Shaping a Helical Minibinder Against a Cytochrome c

The target was a cytochrome c from Reichenbachiella, a member of a family of heme proteins that carry electrons.

Target sequence: MKNLVKNSSFIICLGLFILSCSENRKEEIKLQQYTYQGSELYKAHCTNCHQADGSGLGKLIPPIDSTYLSTNLTQVICGIKYGLTGAMTIQNIHFDKDMPGNTRLTALEIAEIVTYIDQKWGKRRGIIRPKVVSKALRDCQ

The binder was a helical protein of 77 residues.

Starting sequence: SIEELRRELERLRKKQQSLFRELKRLERRESGSEGNREAIEEIYRKLEKLLDEWYKVSKELQRLQDEEDRRGRRRRQ

Backbone model:
Amino acid sequence: MKNLVKNSSFIICLGLFILSCSENRKEEIKLQQYTYQGSELYKAHCTNCHQADGSGLGKLIPPIDSTYLSTNLTQVICGIKYGLTGAMTIQNIHFDKDMPGNTRLTALEIAEIVTYIDQKWGKRRGIIRPKVVSKALRDCQ
Amino acid sequence: SIEELRRELERLRKKQQSLFRELKRLERRESGSEGNREAIEEIYRKLEKLLDEWYKVSKELQRLQDEEDRRGRRRRQ
């Protein structure tokens, strides 16, 4: 009885470990899918202004900035959907040109874009989920 | 039409990228030159004009696409 229970506990723990590895791989694949779809959406909607390398357009369009993204995610999400107005300072440069919105982008598509941007220039926090985007979009002004 | 506006956006994008490449070339040269500084400022003026036009065309395209979607939803109902 004791040895059978010990062996059953080890088998259960090993099975749980294998299932955890499978979930990590599924999550990693999903991150790759989000990042790929996000890169295509960035190319289609963002590259004209922010460039492929995220450098922006001189003094007219700001670069994609890791600190701004990490501290202002809701504002970034709202800006992608509805646009950004007003002056801002990024990397000690003053910018005051409006950013146009893309009201046709869905919460999933915005999640893919911001996941890509975060992976390429941000903190690489994993998938920024459509639920997170939908919540942020409800709070836009 | 939607397709005409998409073609116009692509034309504006190409002009913008050409000007941005020229801007990068001028900025790599010595910044103290009076002629170089004037050329850089002229490119910034052109880029701003192209961005303003791109914004207007993009907004009109979005408006037409939204109208098409509403028409499609009515037909499905």
């Amino acid at each position: 009885m004791k040895n059978l229970v010990k062996n059953s506990s080890f088998i259960i723990c090993l099975g749980l470990f294998i299932l955890s590895c499978s979930e990590n791989r599924k999550e990693e694949i999903k991150l790759q899918q989000y990042t790929y779809q996000g890169s295509e959406l960035y190319k289609a909607h963002c590259t004209n202004c922010h460039q492929a390398d995220g450098s922006g357009l001189g003094k007219l369009i700001p670069p994609i900035d890791s600190t701004y993204l990490s501290t202002n995610l809701t504002q970034v999400i709202c800006g992608i959907k509805y646009g950004l107005t007003g002056a801002m300072t990024i990397q000690n440069i003053h910018f005051d040109k409006d950013m146009p919105g893309n009201t046709r982008l869905t919460a999933l598509e915005i999640a893919e874009i911001v996941t890509y941007i975060d992976q390429k220039w941000g903190k690489r926090r994993g998938i920024i989920r459509p639920k997170v985007v939908s919540k942020a979009l409800r709070d836009c002004q | 039409s939607i397709e005409e506006l998409r073609r116009e956006l692509e034309r504006l994008r190409k002009k913008q990228q050409s000007l941005f490449r020229e801007l990068k070339r001028l900025e790599r040269r010595e910044s103290g030159s009076e002629g170089n500084r004037e050329a850089i400022e002229e490119i910034y003026r052109k880029l701003e004009k192209l961005l303003d036009e791109w914004y207007k065309v993009s907004k009109e395209l979005q408006r037409l696409q939204d109208e098409e979607d509403r028409r499609g939803r009515r037909r499905r109902q």

The site on the target comprised a helical stretch around Asn48, a loop running from Gln51 through Leu57, Leu60 and Ile61, and another loop from Lys97 to Arg104. All structures and binding effects described here were predicted, and none was measured. Each trial made several swaps in the binder and was compared with the baseline, the best design up to that point.

Trial 1 combined Phe20Ile, Leu51Glu and Asp69Gln. With these installed, the binder was predicted to be far inferior, and no reliable complex emerged. Leu51, on the binder's second helix, had nestled against the target's Leu57, Leu60 and Ile61, where burying a carboxylate would probably be costly. The other swaps replaced a ring resting on the target's Gln51 and Leu57 and an acid paired with its Arg104, so the blame could not be divided.

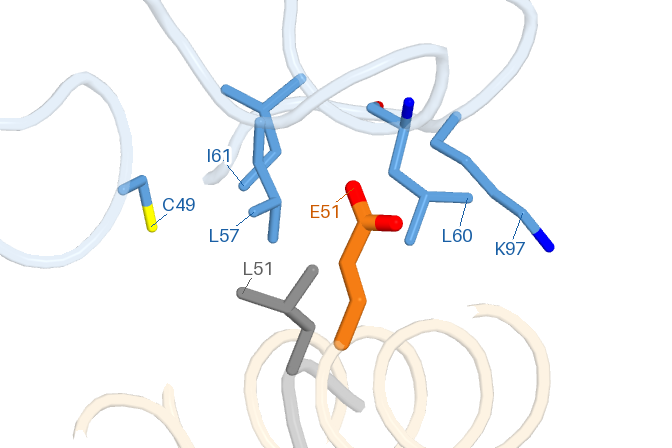
Leu51Glu beside the target's Leu57, Leu60 and Ile61, with the old side chain gray, the new one orange and target residues blue. Dashes in these pictures mark polar contacts in a single prediction; the text follows the consensus of the predictions, so the two can differ.

Trial 2 made Phe20Tyr and Tyr44Phe. The variant's modelled grip was about as tight as before, and the baseline stood. Tyr20 kept the old ring's contacts. Phe44 still lay against the target's Gly58 and Leu60 but gave up a hydrogen bond to the backbone of its Lys59, suggesting that the tyrosine hydroxyl was dispensable.

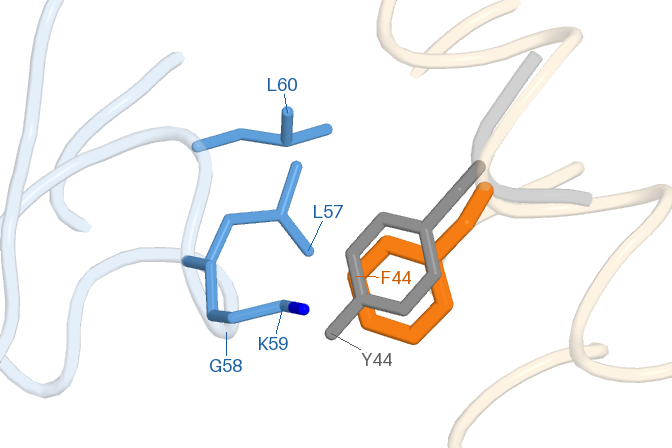
Tyr44Phe beside the target's Gly58, Lys59 and Leu60.

Trial 3 introduced Arg13Asn, Gln16Thr, Gln17Glu and Leu51Pro. Predicted binding was far weaker, with no trustworthy placement of the binder. The three first-helix swaps altered side chains that had met the target's Asn48 and Gln51. Proline, which cannot donate a backbone hydrogen bond, may also have distorted the second helix at its hydrophobic contact.

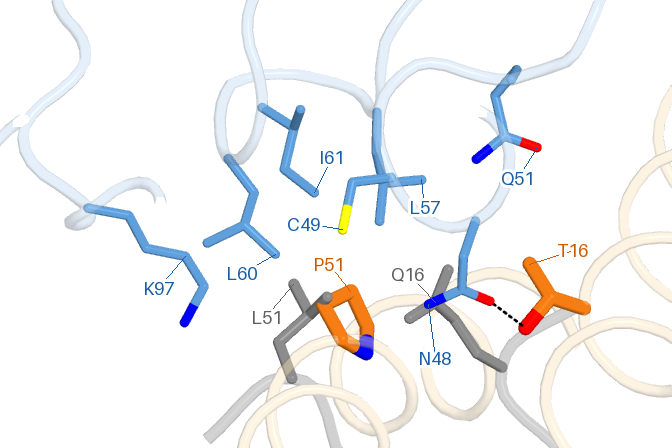
Leu51Pro and Gln16Thr near the target's Asn48, Leu57, Leu60 and Ile61.

Trial 4 brought Leu47Ile, Tyr55Lys and Gln65Ile, which together severely compromised computed affinity. Ile47 gained contact with the target's Leu60, but Ile65 lost the glutamine's hold on the target's Arg104. Lys55 still touched the target's Pro100, though it brought a positive charge near the target's Lys97, a possible source of repulsion.

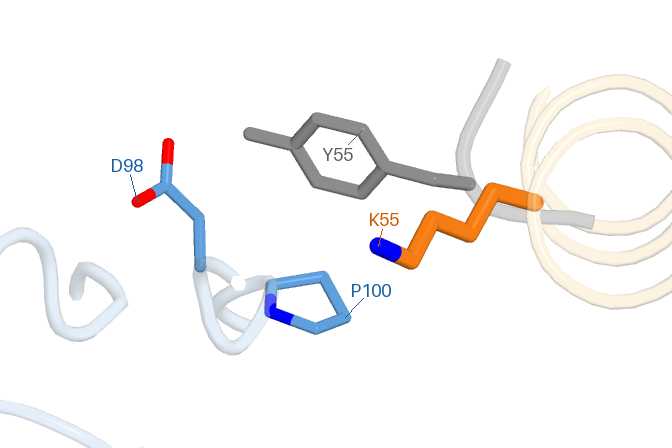
Tyr55Lys beside the target's Asp98 and Pro100.

Trial 5 installed Glu48Ser, Lys59Tyr and Gln65Phe. The binder was predicted to be superior and became the baseline. Glu48 had formed a salt bridge with the target's Lys97; the smaller serine hydrogen-bonded to that lysine and fitted against the target's Leu60. Phe65 traded hydrogen bonds for packing on the target's Arg104, a common partner for aromatic rings, while Tyr59 made no lasting contact. No swap could be credited alone.

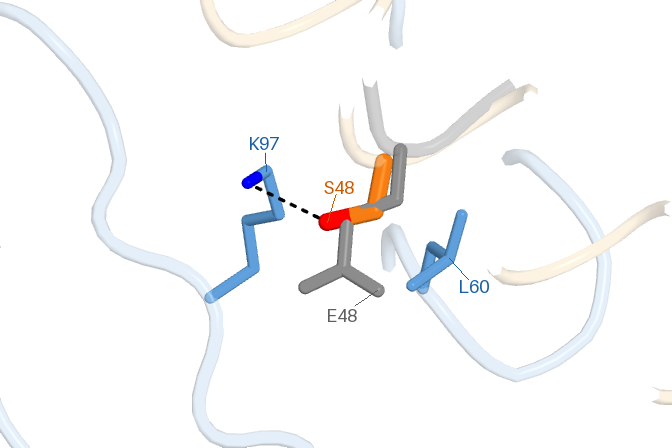
Glu48Ser beside the target's Leu60 and Lys97.

Trial 6 paired Lys15Glu with Gln16Asn. The variant's predicted grip was looser, and it was set aside. Neither side chain at binder position 15 engaged the target. Asn16 preserved the hydrogen bonds to the target's Asn48 but no longer reached its Leu57. The binder's Gln17 and Tyr44 also lost hydrogen bonds, perhaps through a shift in seating.

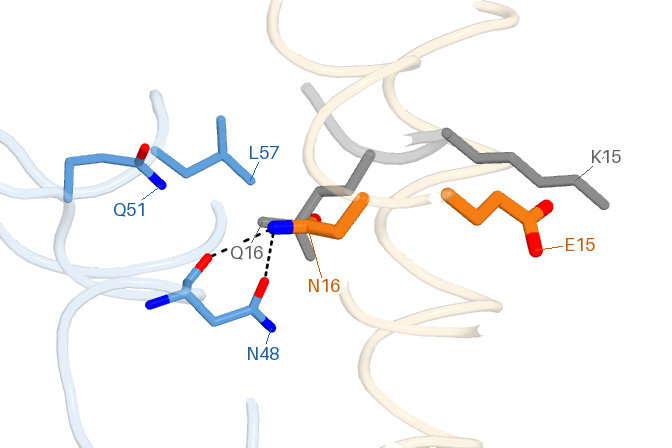
Gln16Asn and Lys15Glu, with the target's Asn48, Gln51 and Leu57.

Trial 7 combined Gln16Asn with Gly35Ala and Gly72His. Computed binding was weaker. Asn16 held only the backbone of the target's Asn48, and the other two positions stayed out of contact. As the swap shared with the previous trial, the shorter amide was the likeliest cause on this baseline.

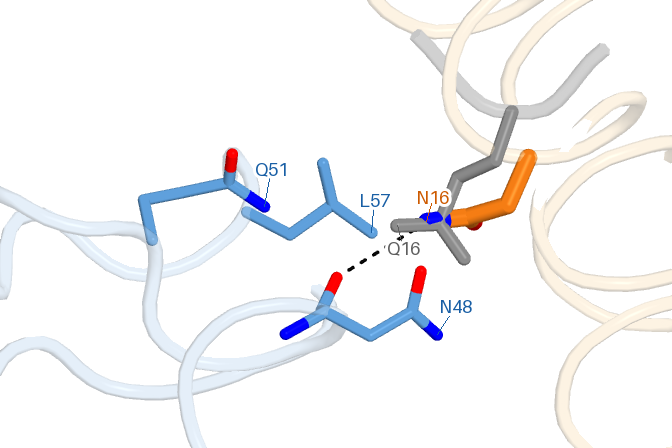
Gln16Asn near the target's Asn48, Gln51 and Leu57.

Trial 8 made Arg13His, Ser48Met, Leu51Val and Gln62Met. These left predicted affinity about the same and were not kept. His13 hydrogen-bonded to the target's Asn48, and Met48 lay along its Leu60 and Lys97. Val51 exchanged the leucine's partners for the target's Cys49, while Met62 moved from the target's Asn102 to its His45. A smaller hydrophobic residue thus seemed tolerable at binder position 51.

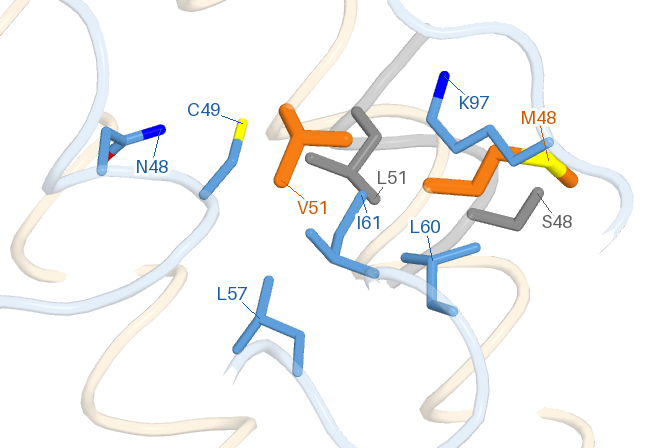
Leu51Val and Ser48Met among the target's Cys49, Leu60, Ile61 and Lys97.

Trial 9 introduced Arg13His, Phe20Ala, Gly35Ala and Tyr55Ile. With these in place, the binder was modelled as superior, and all four were carried forward. His13 packed and hydrogen-bonded against the target's Asn48, which the arginine had only grazed. Ile55 lost the tyrosine's hydrogen bond but fitted against the target's Lys97, Asp98 and Pro100. Ala20 nearly withdrew from the interface, and Ala35 remained outside it. The binder's Lys24 gained a salt bridge to the target's Asp53, so removing two bulky rings may have let the helices settle differently.

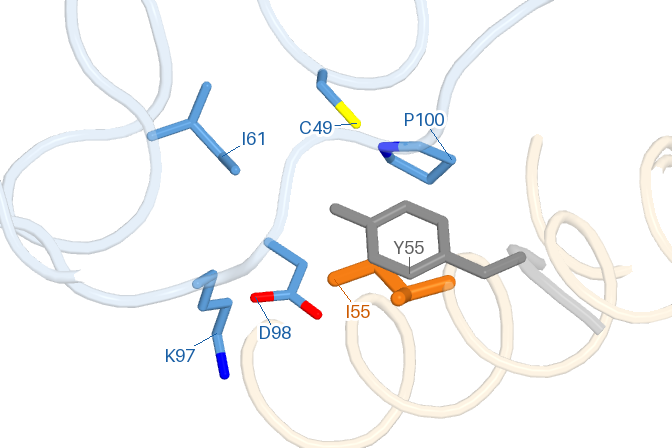
Tyr55Ile beside the target's Lys97, Asp98 and Pro100.

Trial 10 tested Ser48Trp, Leu51Ile and Gln62Val. The predicted grip was neither tighter nor looser, so the baseline held. Trp48 replaced a hydrogen bond to the target's Lys97 with packing, and Ile51 kept contact with the target's Ile61 and Lys97. Val62 gave up hydrogen bonds to the target's Thr103 and touched its Arg104. New nonpolar contacts may have offset the lost polar ones.

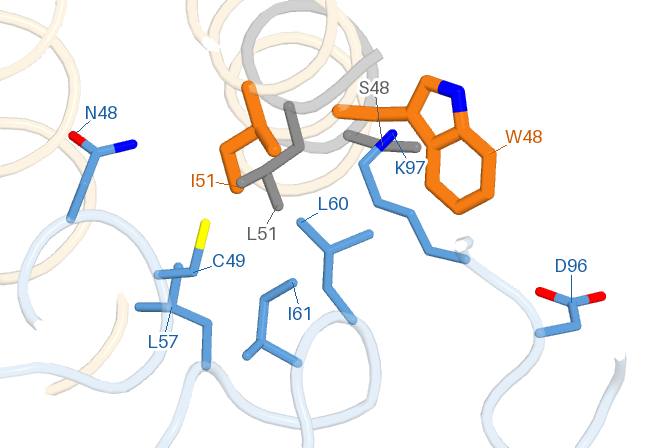
Leu51Ile and Ser48Trp among the target's Leu57, Leu60, Ile61 and Lys97.

Trial 11 combined Lys24Arg, Leu51Glu and Tyr59Phe. Binding was predicted to be far weaker, and no dependable complex formed. Arg24 preserved a charge, and Phe59 removed a hydroxyl from a residue that had come to hydrogen-bond with the target's Asp98. Glutamate facing the target's hydrophobic patch was the chief suspect, since it had accompanied the same result in trial 1.

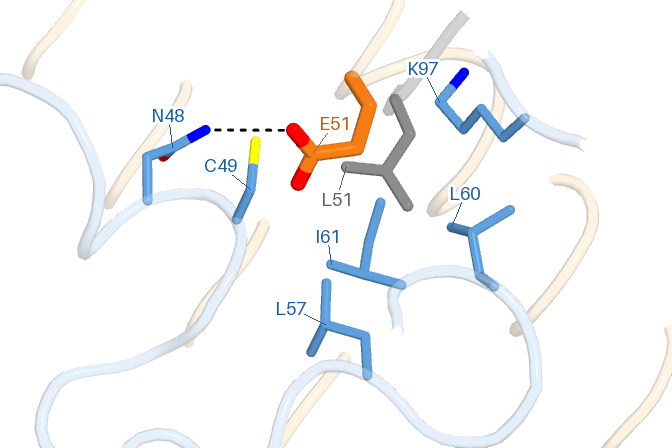
Leu51Glu among the target's Leu57, Leu60, Ile61 and Lys97.

Trial 12 made Ala20Pro, Asp52Tyr, Phe65Ile and Asp66Glu, which compromised modelled affinity. Tyr52 forfeited the salt bridge to the target's Lys97. Pro20 touched the target's Gln51 and Leu57 but may have strained the first helix, whose Gln16 lost its hydrogen bond to the target's Asn48. Ile65 still met the target's Arg104, and Glu66 gained a salt bridge there, evidently without compensating.

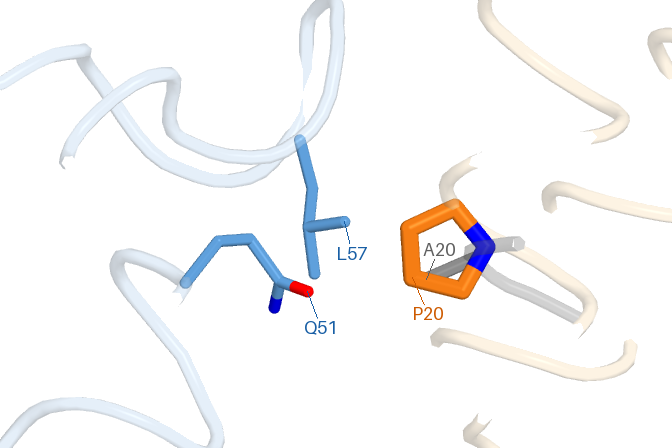
Ala20Pro beside the target's Gln51 and Leu57.

Trial 13 installed Glu41Asp, Ile55Asn, Ser58Asp and Asp66Glu. The binder was predicted to be roughly equivalent and was not adopted. Asp41 lost a salt bridge to the target's Lys59, and Glu66 let go of its Thr103. Asp58 left the target's Pro100, which became the sole partner of Asn55. The binder's Gln16 gained hydrogen bonds, but the contacts did not fully explain why the losses cost so little.

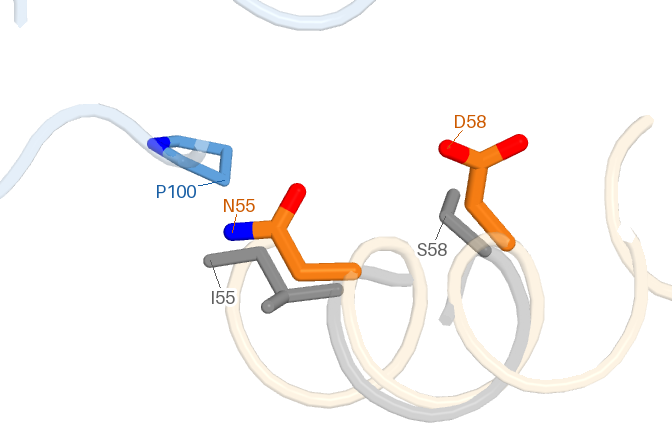
Ile55Asn and Ser58Asp beside the target's Pro100, with the old binder laid onto the new pose.

Trial 14 brought Ala20Phe, Tyr44Arg, Ser48Ala and Ile55Ala. The variant's computed grip was far looser. Tyr44 had covered the target's Gly58, Lys59 and Leu60, whereas Arg44 only brushed the leucine. Ala48 lost the hydrogen bond to the target's Lys97, and Ala55 scarcely reached its Pro100. Phe20 regained its original contacts, but thinner packing along the second helix probably outweighed them.

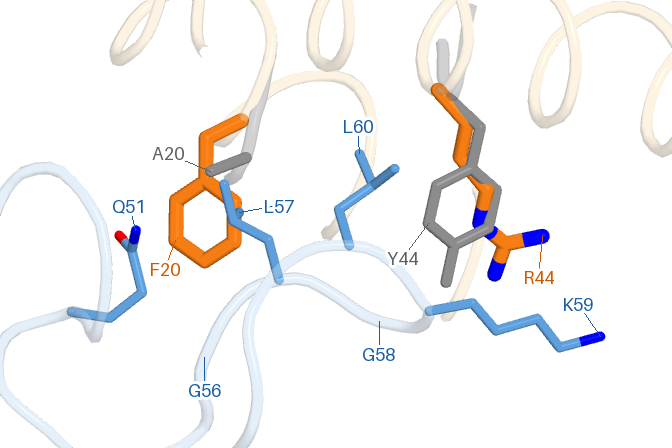
Tyr44Arg and Ala20Phe along the target's loop, including Gln51, Leu57, Gly58, Lys59 and Leu60.

Trial 15 combined Asp52Gln, Trp54Tyr and Tyr59Phe. Predicted binding was far weaker. Gln52 could not form the salt bridge to the target's Lys97, and Phe59 kept its packing on the target's Asp98 but lost the hydrogen bond. Tyr54 still met the target's Asn48, with a smaller ring. These modest swaps may have added up by weakening polar links to adjacent target residues.

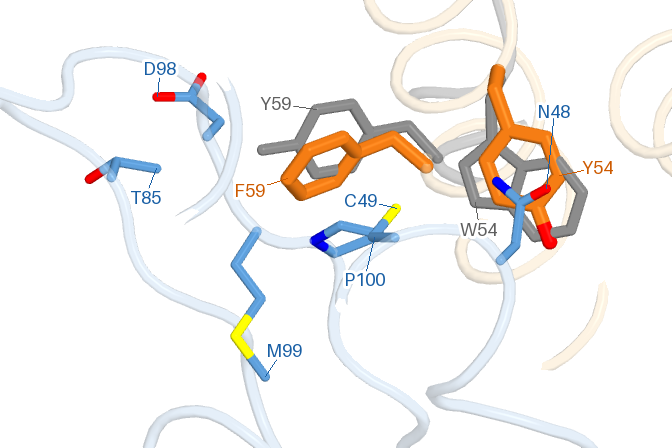
Tyr59Phe and Trp54Tyr near the target's Asn48, Asp98 and Pro100.

Trial 16 paired Leu51Gln with Glu68Asp, and modelled affinity fell. The binder's Gln51 hydrogen-bonded to the backbone of the target's Asn48 but abandoned its Leu57, Leu60 and Ile61. The shorter Asp68 lost a salt bridge to the target's Arg104, although the binder's Asp66 gained one. The result fitted a preference for nonpolar packing at binder position 51.

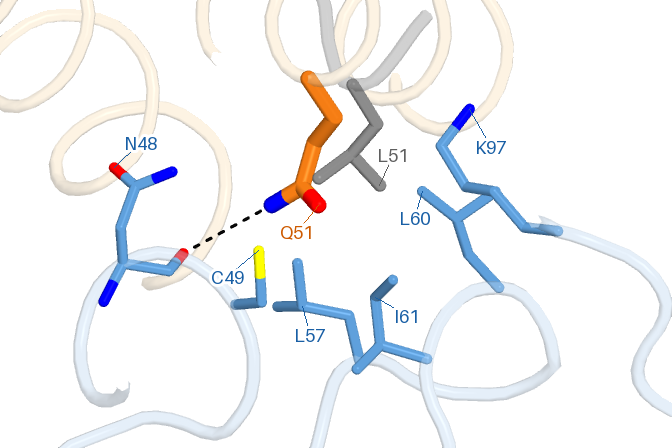
Leu51Gln among the target's Asn48, Leu57, Leu60 and Ile61.

Trial 17 installed Leu9Ala, Ala20Val, Phe65Gln and Asp66Asn. The binder was computed to be about equivalent, leaving the baseline in place. Binder position 9 lay outside the interface, and Val20 added packing on the target's Gln51 and Leu57. Gln65 and Asn66 preserved contacts with the target's Arg104 and Thr103, respectively, so neither the ring nor the charge appeared essential there.

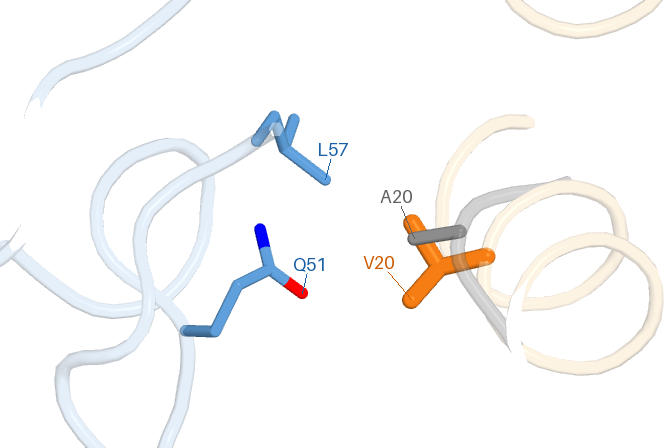
Ala20Val beside the target's Gln51 and Leu57.

Trial 18 made Gln16Asn and Gln62Asn. The predicted grip was tighter, and the variant became the baseline. Asn62 kept the hydrogen bonds to the target's Thr103 and added one to the backbone of its Gly101, suggesting that the shorter amide suited this loop. Asn16 packed against the target's Asn48 and bonded to its backbone rather than its side chain. Gln16Asn had appeared in two poorer designs, but Gln16 had since lost its contact with the target's Leu57. Either shortening it now cost less, or Asn62 made up the difference.

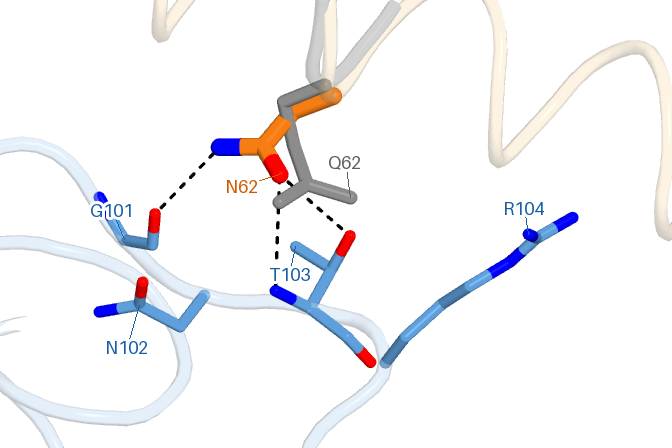
Gln62Asn beside the target's Gly101, Asn102, Thr103 and Arg104.

Trial 19 introduced Lys24Tyr, Trp54Val and Ile55Arg. Binding was predicted to be far weaker, and the swaps were discarded. Tyr24 lost the lysine's links to the target's Asp53 and Ser55, and Val54 fell short of its Asn48. Arg55 hydrogen-bonded to the backbone of the target's Asp98, but placed a positive charge beside its Lys97, which may have added to the damage.

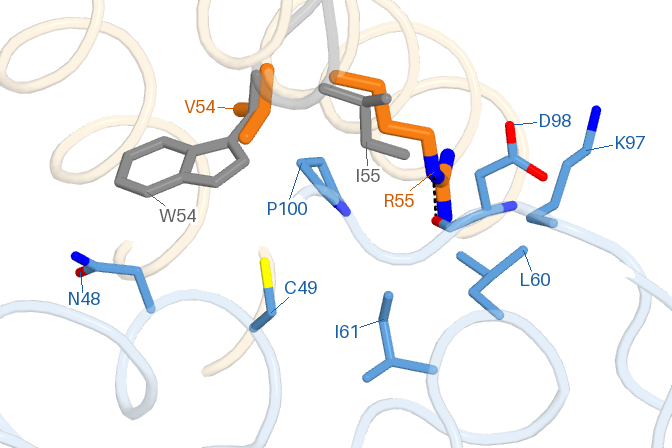
Ile55Arg and Trp54Val near the target's Asn48, Lys97, Asp98 and Pro100.

The best design was that of trial 18, predicted to bind far better than the start and modelled with a confident interface. It carried Arg13His, Gln16Asn, Phe20Ala, Gly35Ala, Glu48Ser, Tyr55Ile, Lys59Tyr, Gln62Asn and Gln65Phe.

Final sequence: SIEELRRELERLHKKNQSLARELKRLERRESGSEANREAIEEIYRKLSKLLDEWIKVSYELNRLFDEEDRRGRRRRQ

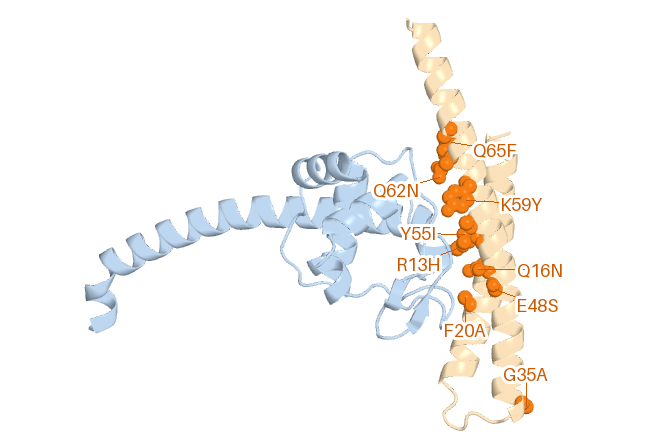
The whole final complex, with the target pale blue, the binder pale orange and side chains that differ from the start as orange spheres.

Because swaps came in groups, the lessons were inferences. The predictions favored a hydrophobic center on the binder's second helix: leucine at 51, with isoleucine or valine tolerated, against the target's Leu57, Leu60 and Ile61; an aromatic ring at 44 over the target's Gly58 and Leu60; and tryptophan at 54 against its Asn48. Binder position 55 suited an uncharged residue large enough to reach the target's Pro100, with isoleucine in the best design.

Around this center, the predictions favored matched polar groups. The binder's Ser48 and Asp52 held the target's Lys97, its Tyr59 held the target's Asp98, and its Asn62 followed the target's Gly101 and Thr103. On the first helix, His13 and Asn16 met the target's Asn48, Gln17 its Gln51, and Lys24 its Asp53. The binder's Glu68 and Asp69 paired with the target's Arg104, while binder positions 20, 48, 62 and 65 accepted some variety.

The changes to avoid, judged by the designs predicted to bind less well, were a polar or charged residue at binder position 51, proline at 20 or 51, a positive charge or alanine at 55, loss of the ring at 44, loss of the acid at 52, a smaller residue at 54 and loss of the hydroxyl from Tyr59.